Substitutions in a minibinder against a Pelagibacterium nuclear transport factor 2 family protein

A tryptophan on a helix, with acidic residues nearby, marks the site studied here on a nuclear transport factor 2 family protein from Pelagibacterium. All structures and effects on binding were computed from a model of the interface, and none was measured.

Target sequence: MDEPERIVTSWCDAITRRDKDAFLGLCHEAVAFYGPEGAGVGHEVVSDWFDAEPMRITIKDMRTDGLTVRLDHHIDWLDANGDVEYEADNAAQIEIRDAKVYSYRRVEEPPHVAEDPVVSP

Starting binder, 69 residues: MKTAEEYLELALEAIERGEDPEEALFFIDQALRYFENNEEEFVEVLKNPDRRALFFRILRYWRRIKREQ

Modelled complex:
Amino acid sequence: MDEPERIVTSWCDAITRRDKDAFLGLCHEAVAFYGPEGAGVGHEVVSDWFDAEPMRITIKDMRTDGLTVRLDHHIDWLDANGDVEYEADNAAQIEIRDAKVYSYRRVEEPPHVAEDPVVSP
Amino acid sequence: MKTAEEYLELALEAIERGEDPEEALFFIDQALRYFENNEEEFVEVLKNPDRRALFFRILRYWRRIKREQ
């Protein structure tokens, strides 16, 4: 397993275990998140995201090209009791820098529904 | 044209009214679509901790509604 893949695995495991210190320790100082979960930069934003968005991540596949990891994963979003509130399969592209997650971006294209007429005025 | 913050406020108002989940879902979907296409603006909005908290509440509401449908 390549070092970038090991970093991504540890990062996802920290999220699933709810280990905030491990999660932040694997996030670059300028870490950026992009996608439907929001877009934010820096430890302050991802720290709040971690607290507000409890999730369990199951890695389906990883493909690595240099310091870029393409991740296919299943995400369970959890309620306050730890029960699954919503779940989905997603793909993401993760960039590694200085042995840390530098960016996390969903690679799914936006739905084309936004180009159709809006039903509500 | 609405700003990212205006979309968030419209979504919050619909959630707080609680009268029509379909209306709330519409504004949430508009906000999410806008942010997917305007990431730099979204990053600026989420630098404000109150706006981050609001957005995360909206996401949880959106997921709850989607699950119930």

The binder started with helix 3 against the target's Tyr34 and its Gly38 to Val41 strand. Helix 4 ran from the target's Trp49 helix toward its Trp77, Glu85 and Tyr86. Each trial made substitutions in the current lead, initially the starting binder, and was compared with it.

Trial 1 changed glutamate 36 to tyrosine and arginine 63 to tyrosine. The computed verdict was strongly destabilizing for binding. On helix 2, Glu36 had only grazed the target's Pro110 and Pro111, whereas Arg63 on helix 4 had formed a salt bridge with its Glu53 and rested against its Trp77 and Tyr86. The variant could not be placed reliably. Loss of the charge pair was a plausible cause, though untested alone.

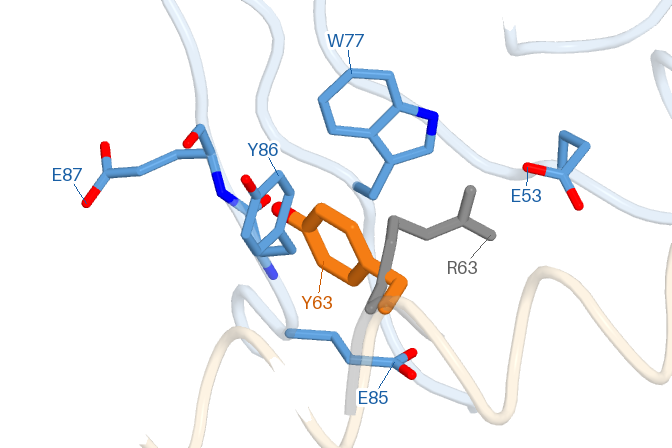
Arginine 63 to tyrosine, overlaid on the earlier pose near the target's Glu53, Trp77 and Tyr86, with the old side chain gray, the new one orange and target residues blue. These views use one predicted model apiece and draw its polar contacts as dashes; the text follows the consensus of the predictions, so the two can differ.

Trial 2 changed valine 43 to alanine, phenylalanine 56 to arginine and arginine 67 to asparagine. Per the model, these probably impaired recognition. Val43 on helix 3 had touched the target's Ala39 and Val41. On helix 4, Phe56 had covered the target's Asp48, Trp49 and Ala52, and Arg67 had hydrogen bonded to its Val84 backbone. The new pose was uncertain, and a charge on that largely nonpolar patch was one possible reason.

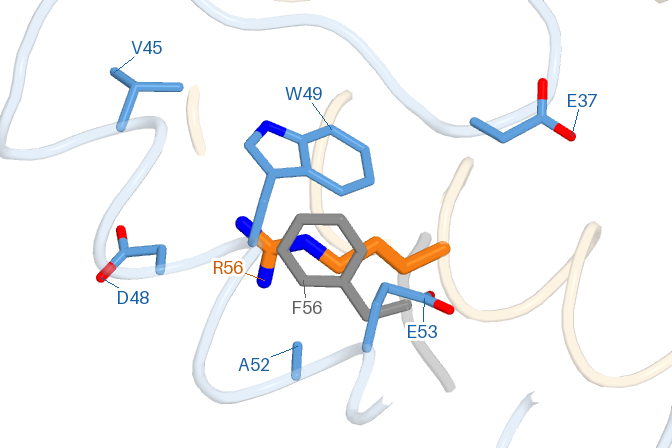
Phenylalanine 56 to arginine beside the target's Asp48, Trp49 and Ala52.

Trial 3 changed phenylalanine 26 to isoleucine, glutamate 39 to tryptophan and arginine 52 to tryptophan. Predicted affinity fell sharply. Phe26 had made no steady contact, but Glu39 on helix 3 had paired with the target's Arg105, and Arg52 on helix 4 with its Glu44 and Asp48. Tryptophan cannot form salt bridges, which may explain why no dependable pose emerged.

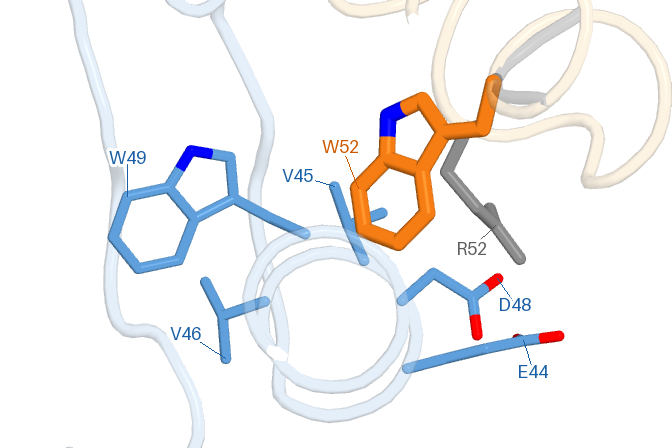
Arginine 52 to tryptophan, overlaid on the earlier pose near the target's Glu44, Val45 and Asp48.

Trial 4 changed leucine 46 to proline, phenylalanine 56 to leucine and arginine 67 to histidine. The model suggested a far less potent binder and left its position unresolved. Leu46 had only brushed the target's Gly38, Ala39 and Val45, but proline lacks a backbone amide hydrogen and may have distorted helix 3. The contacts of Phe56 and Arg67 were also at stake, so the cause remained open.

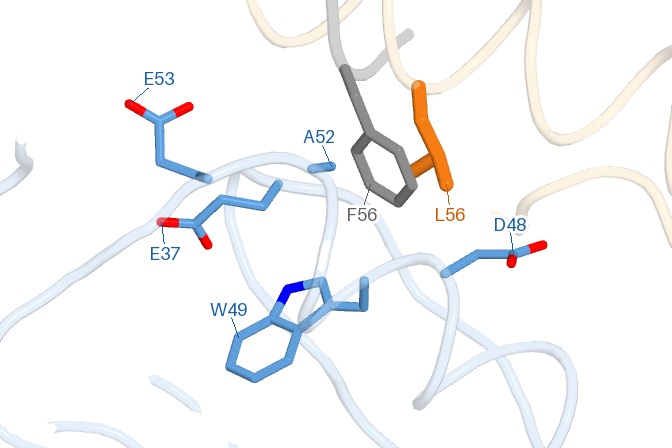
Phenylalanine 56 to leucine near the target's Asp48, Trp49 and Ala52.

Trial 5 changed leucine 32 to phenylalanine. Here computed binding rose, and the variant became the current lead. Both side chains, on helix 2, only skimmed the target's Pro36. Elsewhere, the binder's Leu46 settled against the target's Ala39 and Phe56 reached its Glu53, while Val43 left its Val41. The benefit may therefore have been indirect.

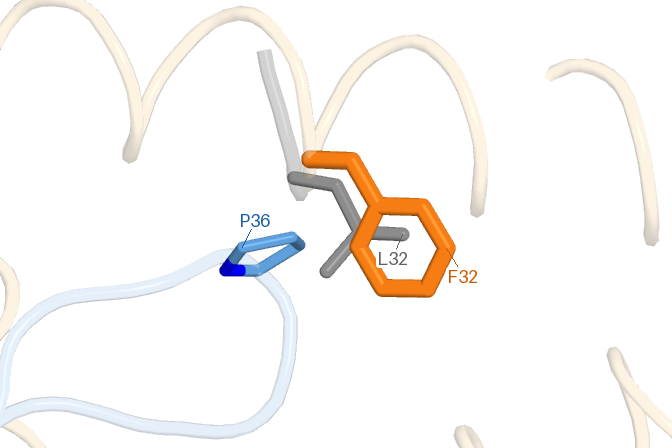
Leucine 32 to phenylalanine beside the target's Pro36.

Trial 6 placed lysine 66 to tryptophan in the current lead, which shifted predicted binding unfavorably. Near the end of helix 4, both residues lay against the target's Tyr86. The binder's Val43 regained the target's Val41 and Phe56 lost its Glu53, small changes that did not clearly explain the decline.

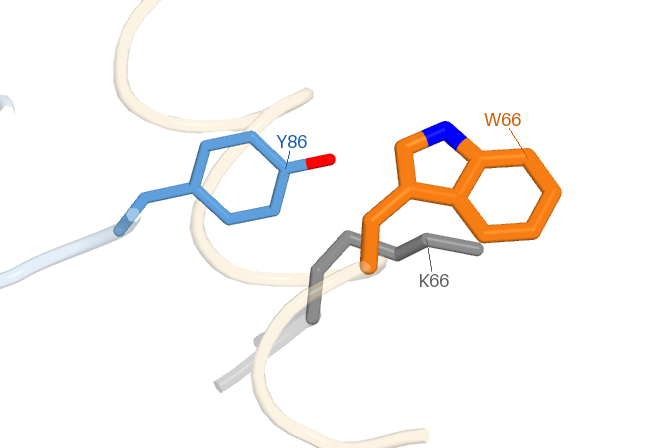
Lysine 66 to tryptophan beside the target's Tyr86.

Trial 7 changed phenylalanine 56 to asparagine. The substitution was predicted to be strongly destabilizing for binding. The ring had spanned the target's Asp48, Trp49, Ala52 and Glu53, and without it no credible pose was found. A short polar amide was presumably a poor cover for the tryptophan and alanine.

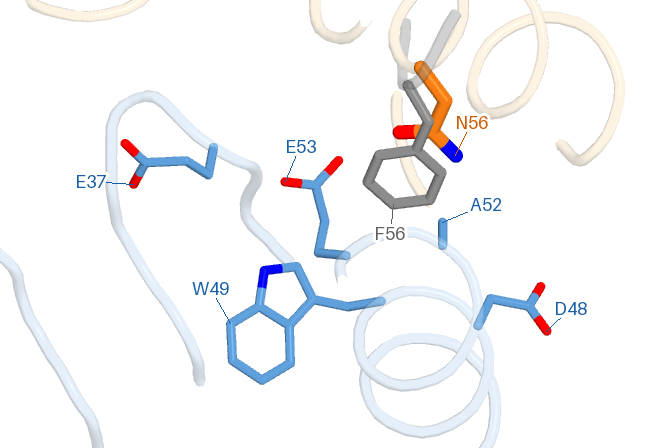
Phenylalanine 56 to asparagine, overlaid on the earlier pose near the target's Trp49, Ala52 and Glu53.

Trial 8 changed arginine 52 to tyrosine. Per the model, recognition was probably severely impaired. Arginine had bridged to the target's Glu44 and Asp48 while lying along its Val45, and the variant had no settled placement. Together with trial 3, this suggested that the acidic pair needed a positive partner, for which aromatic bulk was no replacement.

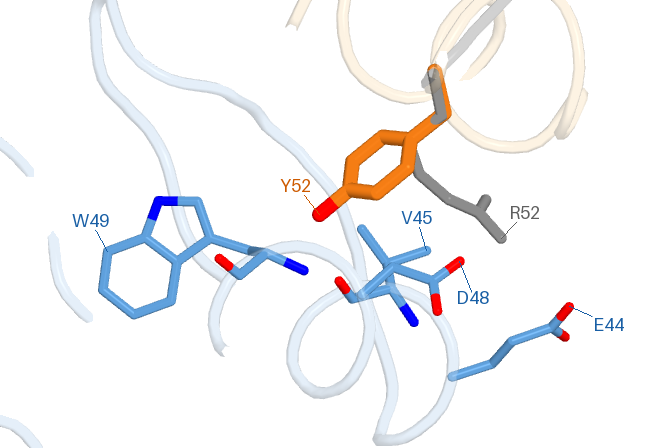
Arginine 52 to tyrosine, overlaid on the earlier pose near the target's Glu44, Val45 and Asp48.

Trial 9 changed phenylalanine 35 to tyrosine and phenylalanine 42 to serine. Predicted affinity went up, and both were carried forward. On helix 2, Tyr35 lightly touched the target's Glu37 and Gly38, where phenylalanine had made no steady contact. On helix 3, Ser42 kept the contacts with the target's Gly38 and Ala39 and added a hydrogen bond to the Ala39 backbone. The binder's Val43 also formed a backbone hydrogen bond with that alanine, although Leu46 drew away from it. A small hydroxyl side chain may have let the helix approach the strand's exposed backbone, but neither substitution was tested alone.

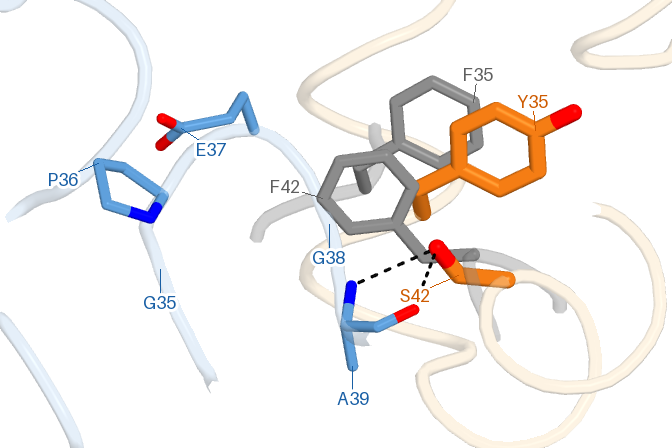
Phenylalanine 42 to serine and phenylalanine 35 to tyrosine along the target's Glu37, Gly38 and Ala39.

Trial 10 changed arginine 63 to glutamate. The model pointed to a much less potent binder, with no trustworthy pose. Arginine had paired with the target's Glu53 beside its Trp77 and Tyr86, so charge reversal probably turned attraction into repulsion. The neutral tyrosine in trial 1 had likewise removed this salt bridge.

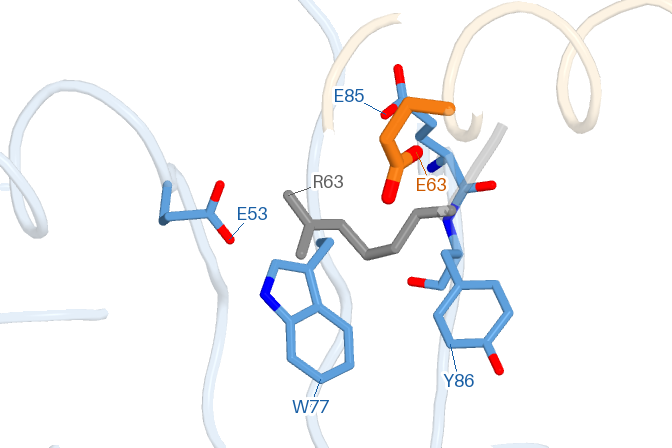
Arginine 63 to glutamate, overlaid on the earlier pose near the target's Glu53, Trp77 and Tyr86.

Trial 11 changed glutamate 36 to aspartate, leucine 46 to proline and phenylalanine 55 to methionine. Here computed binding dropped steeply, and the pose was indeterminate. Glu36 had rested on the target's Pro36 and Val118, Phe55 of helix 4 on its Glu37, and Leu46 loosely near its Ala39, Gly40 and Val45. Proline in helix 3, shared with trial 4, was the leading suspect, though it was never isolated.

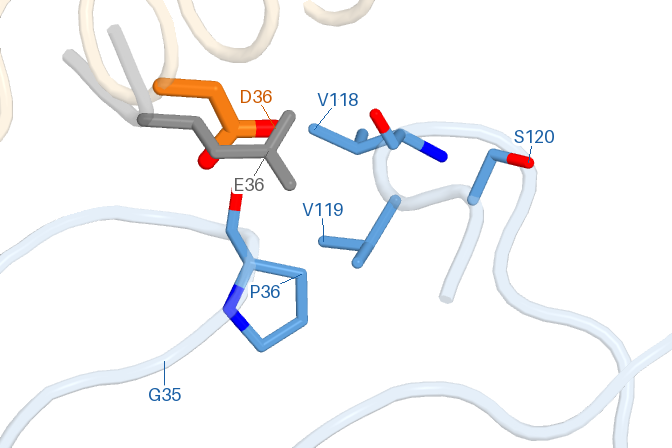
Glutamate 36 to aspartate, overlaid on the earlier pose near the target's Pro36 and Val118.

Trial 12 introduced aspartate 29 to tryptophan, phenylalanine 32 to histidine and phenylalanine 56 to serine. Predicted binding shifted very unfavorably, and the binder moved on the target. On helix 2, Trp29 reached the target's Pro110 and Val113, and His32 traded contact with its Glu37 for a hydrogen bond to its Pro36 backbone. Ser56, however, no longer covered the target's Trp49. The peripheral gains apparently could not compensate.

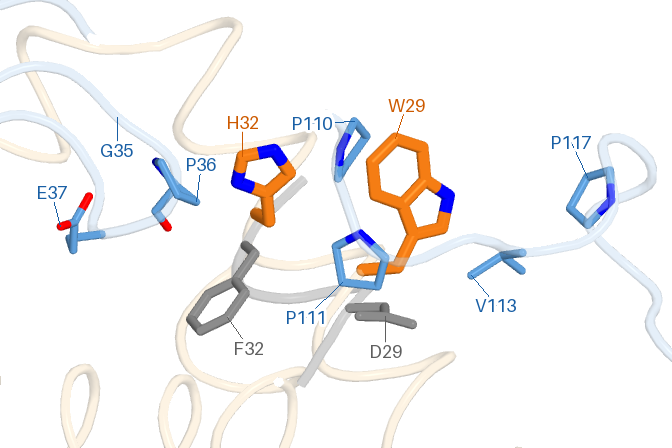
Aspartate 29 to tryptophan and phenylalanine 32 to histidine near the target's Pro36, Pro110 and Val113.

Trial 13 changed leucine 46 to methionine. The computed verdict was stabilizing for binding, and the variant became the current lead. Like leucine, the flexible methionine made only glancing contact with the target's Ala39, Gly40 and Val45. The binder's Val43 lost its backbone hydrogen bond and Leu59 left the target's Glu53, so the contacts did not account for the gain.

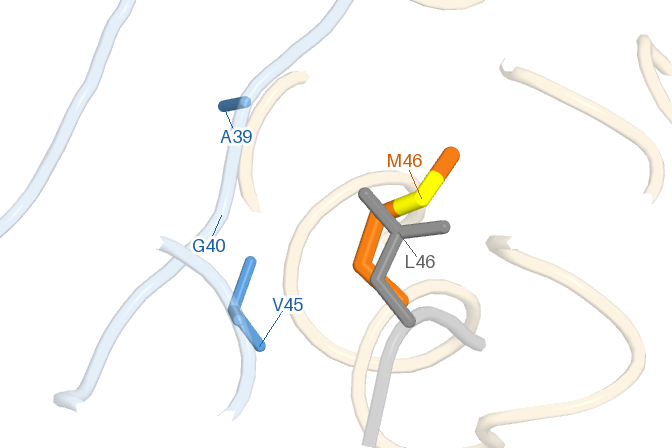
Leucine 46 to methionine near the target's Ala39, Gly40 and Val45.

Trial 14 changed arginine 33 to lysine, leucine 59 to alanine and arginine 64 to lysine. Per the model, recognition probably stayed intact, and the current lead was kept. Position 33 on helix 2 remained without steady contact. On helix 4, Ala59 still met the target's Glu37 and Lys64 its Glu85, suggesting some latitude in side chain size.

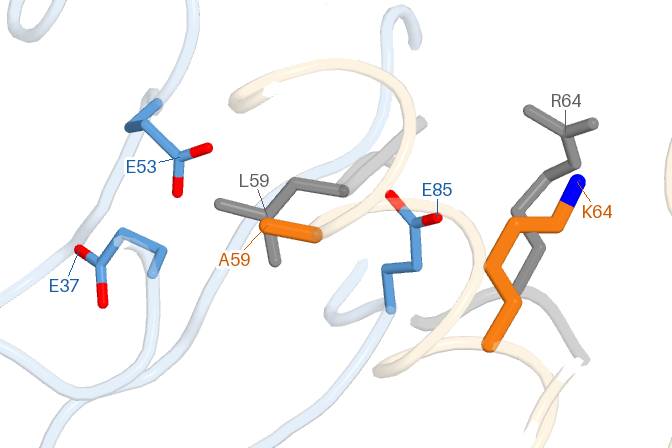
Leucine 59 to alanine and arginine 64 to lysine near the target's Glu37, Glu53 and Glu85.

Trial 15 changed glutamate 36 to lysine, phenylalanine 56 to methionine and lysine 66 to proline. Predicted affinity stayed about the same, and none was retained. Lys36 still touched the target's Pro36, while Pro66 gave up its Tyr86. Met56 lost the target's Asp48 but kept Trp49 and Ala52, implying that a nonpolar side chain could serve without a ring. Proline may have been tolerated because it lay near the chain's end.

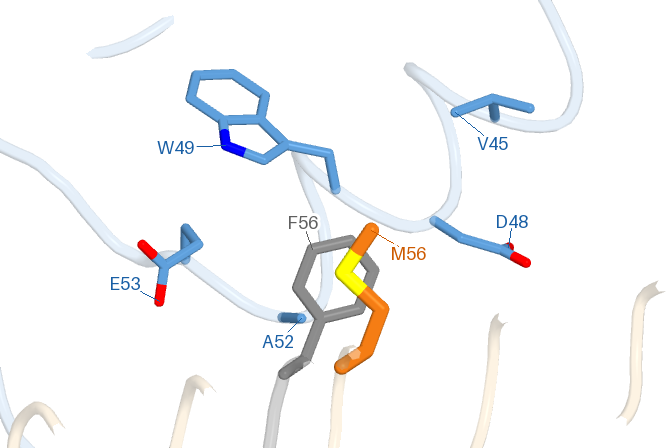
Phenylalanine 56 to methionine beside the target's Trp49 and Ala52.

Trial 16 changed phenylalanine 32 to aspartate and arginine 33 to glutamine. The pair was expected to render the binder less potent. Phe32 had lain against the target's Glu37, which Asp32 hardly reached, and position 33 again made no steady contact. Lost packing and an acid placed near another acid were plausible causes.

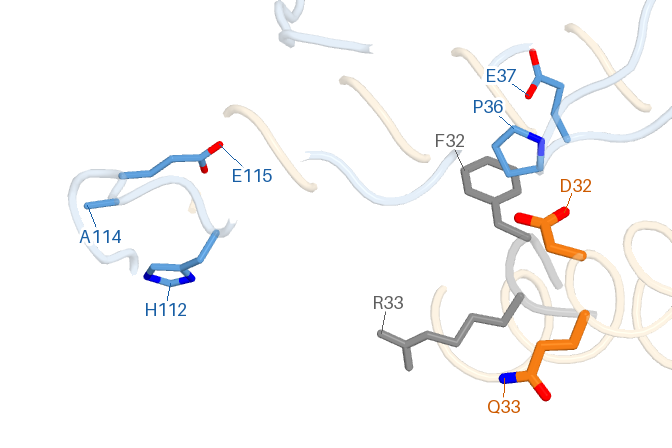
Phenylalanine 32 to aspartate and arginine 33 to glutamine near the target's Pro36, Glu37 and His112.

Trial 17 changed phenylalanine 55 to asparagine. Here computed binding held steady, so the current lead stood. Asparagine kept the contact with the target's Glu37 and added a hydrogen bond to its backbone. The binder's Ser42 meanwhile lost packing against the target's Gly38 and Ala39, perhaps offsetting that gain.

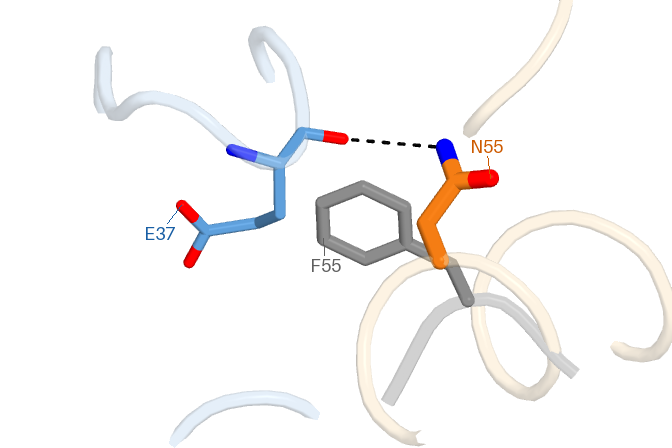
Phenylalanine 55 to asparagine beside the target's Glu37.

Trial 18 placed arginine 64 to lysine alone in the current lead. It left predicted binding about where it was and was not kept. Lysine preserved the charge but lost steady contact with the target's Glu85, suggesting that this contact contributed little.

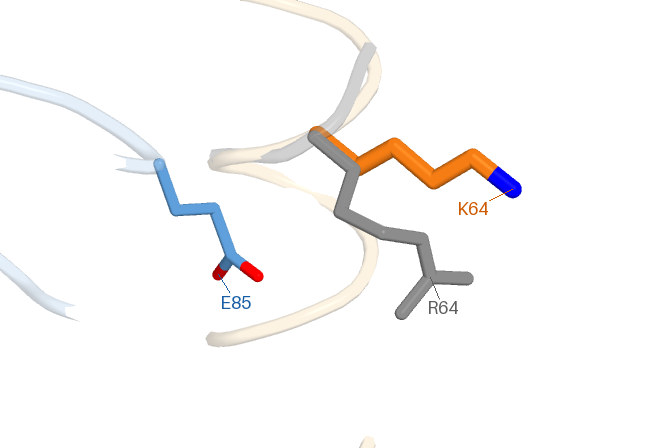
Arginine 64 to lysine near the target's Glu85.

Trial 19 changed valine 43 to isoleucine, phenylalanine 56 to leucine and arginine 67 to lysine. The set was predicted to be stabilizing for binding and was adopted. The larger Ile43 added the target's Gly40 to its contacts with Ala39 and Val41. Leu56 still covered the target's Asp48, Trp49 and Ala52, and Lys67 restored the hydrogen bond to its Val84 backbone. The binder's Arg63 also gained a salt bridge with the target's Glu37. No single substitution could be credited, but leucine at 56 now seemed unlikely to explain trial 4 by itself.

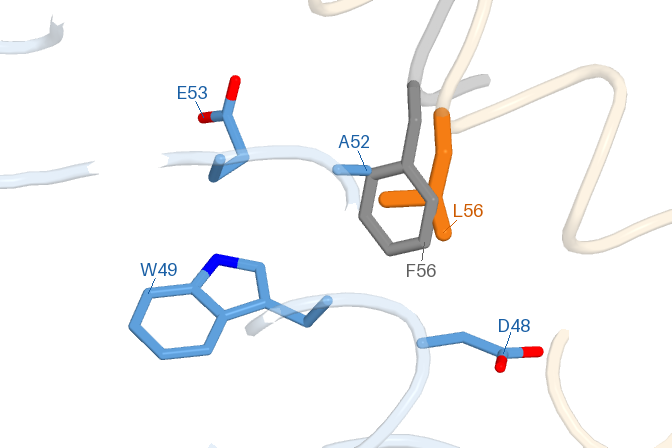
Phenylalanine 56 to leucine against the target's Asp48, Trp49 and Ala52.

This variant was the best overall, with a confidently modelled interface and predicted binding far better than at the start. It carried Phe32, Tyr35, Ser42, Ile43, Met46, Leu56 and Lys67.

Final binder: MKTAEEYLELALEAIERGEDPEEALFFIDQAFRYYENNEEESIEVMKNPDRRALFLRILRYWRRIKKEQ

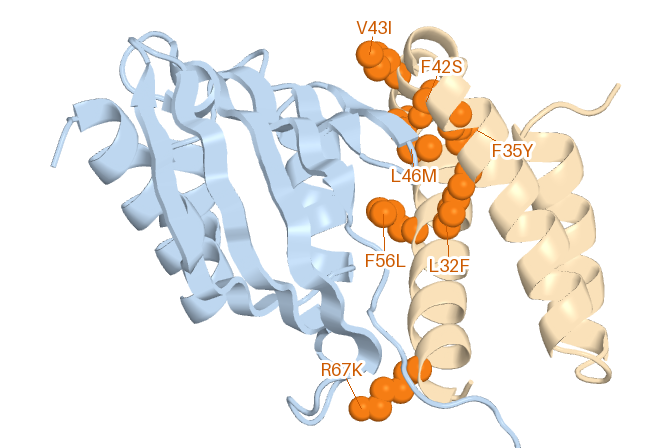
The final complex, with the target pale blue, the binder pale orange and the side chains that differ from the start shown as orange spheres.

The predictions favored a binder whose helix 4 set a nonpolar residue between two positive ones: Arg52 facing the target's Asp48, leucine, phenylalanine or methionine at 56 over its Trp49 and Ala52, and Arg63 facing its Glu37 and Glu53. Along the target's Ala39 to Val41 strand, they favored a small hydrogen bonding residue at binder position 42 with nonpolar residues at 43 and 46, although the first two were only changed alongside others. Phenylalanine was preferred at binder position 32. The binder's Glu39 and Arg60 kept salt bridges to the target's Arg105 and Glu85, respectively, but were not tested individually. Binder positions 55, 59 and 64 appeared permissive. The predictions argued against losing the positive charge at binder position 52 or 63, polar or charged residues at 56, tryptophan at 66 and, less certainly, aspartate at 32 and proline at 46.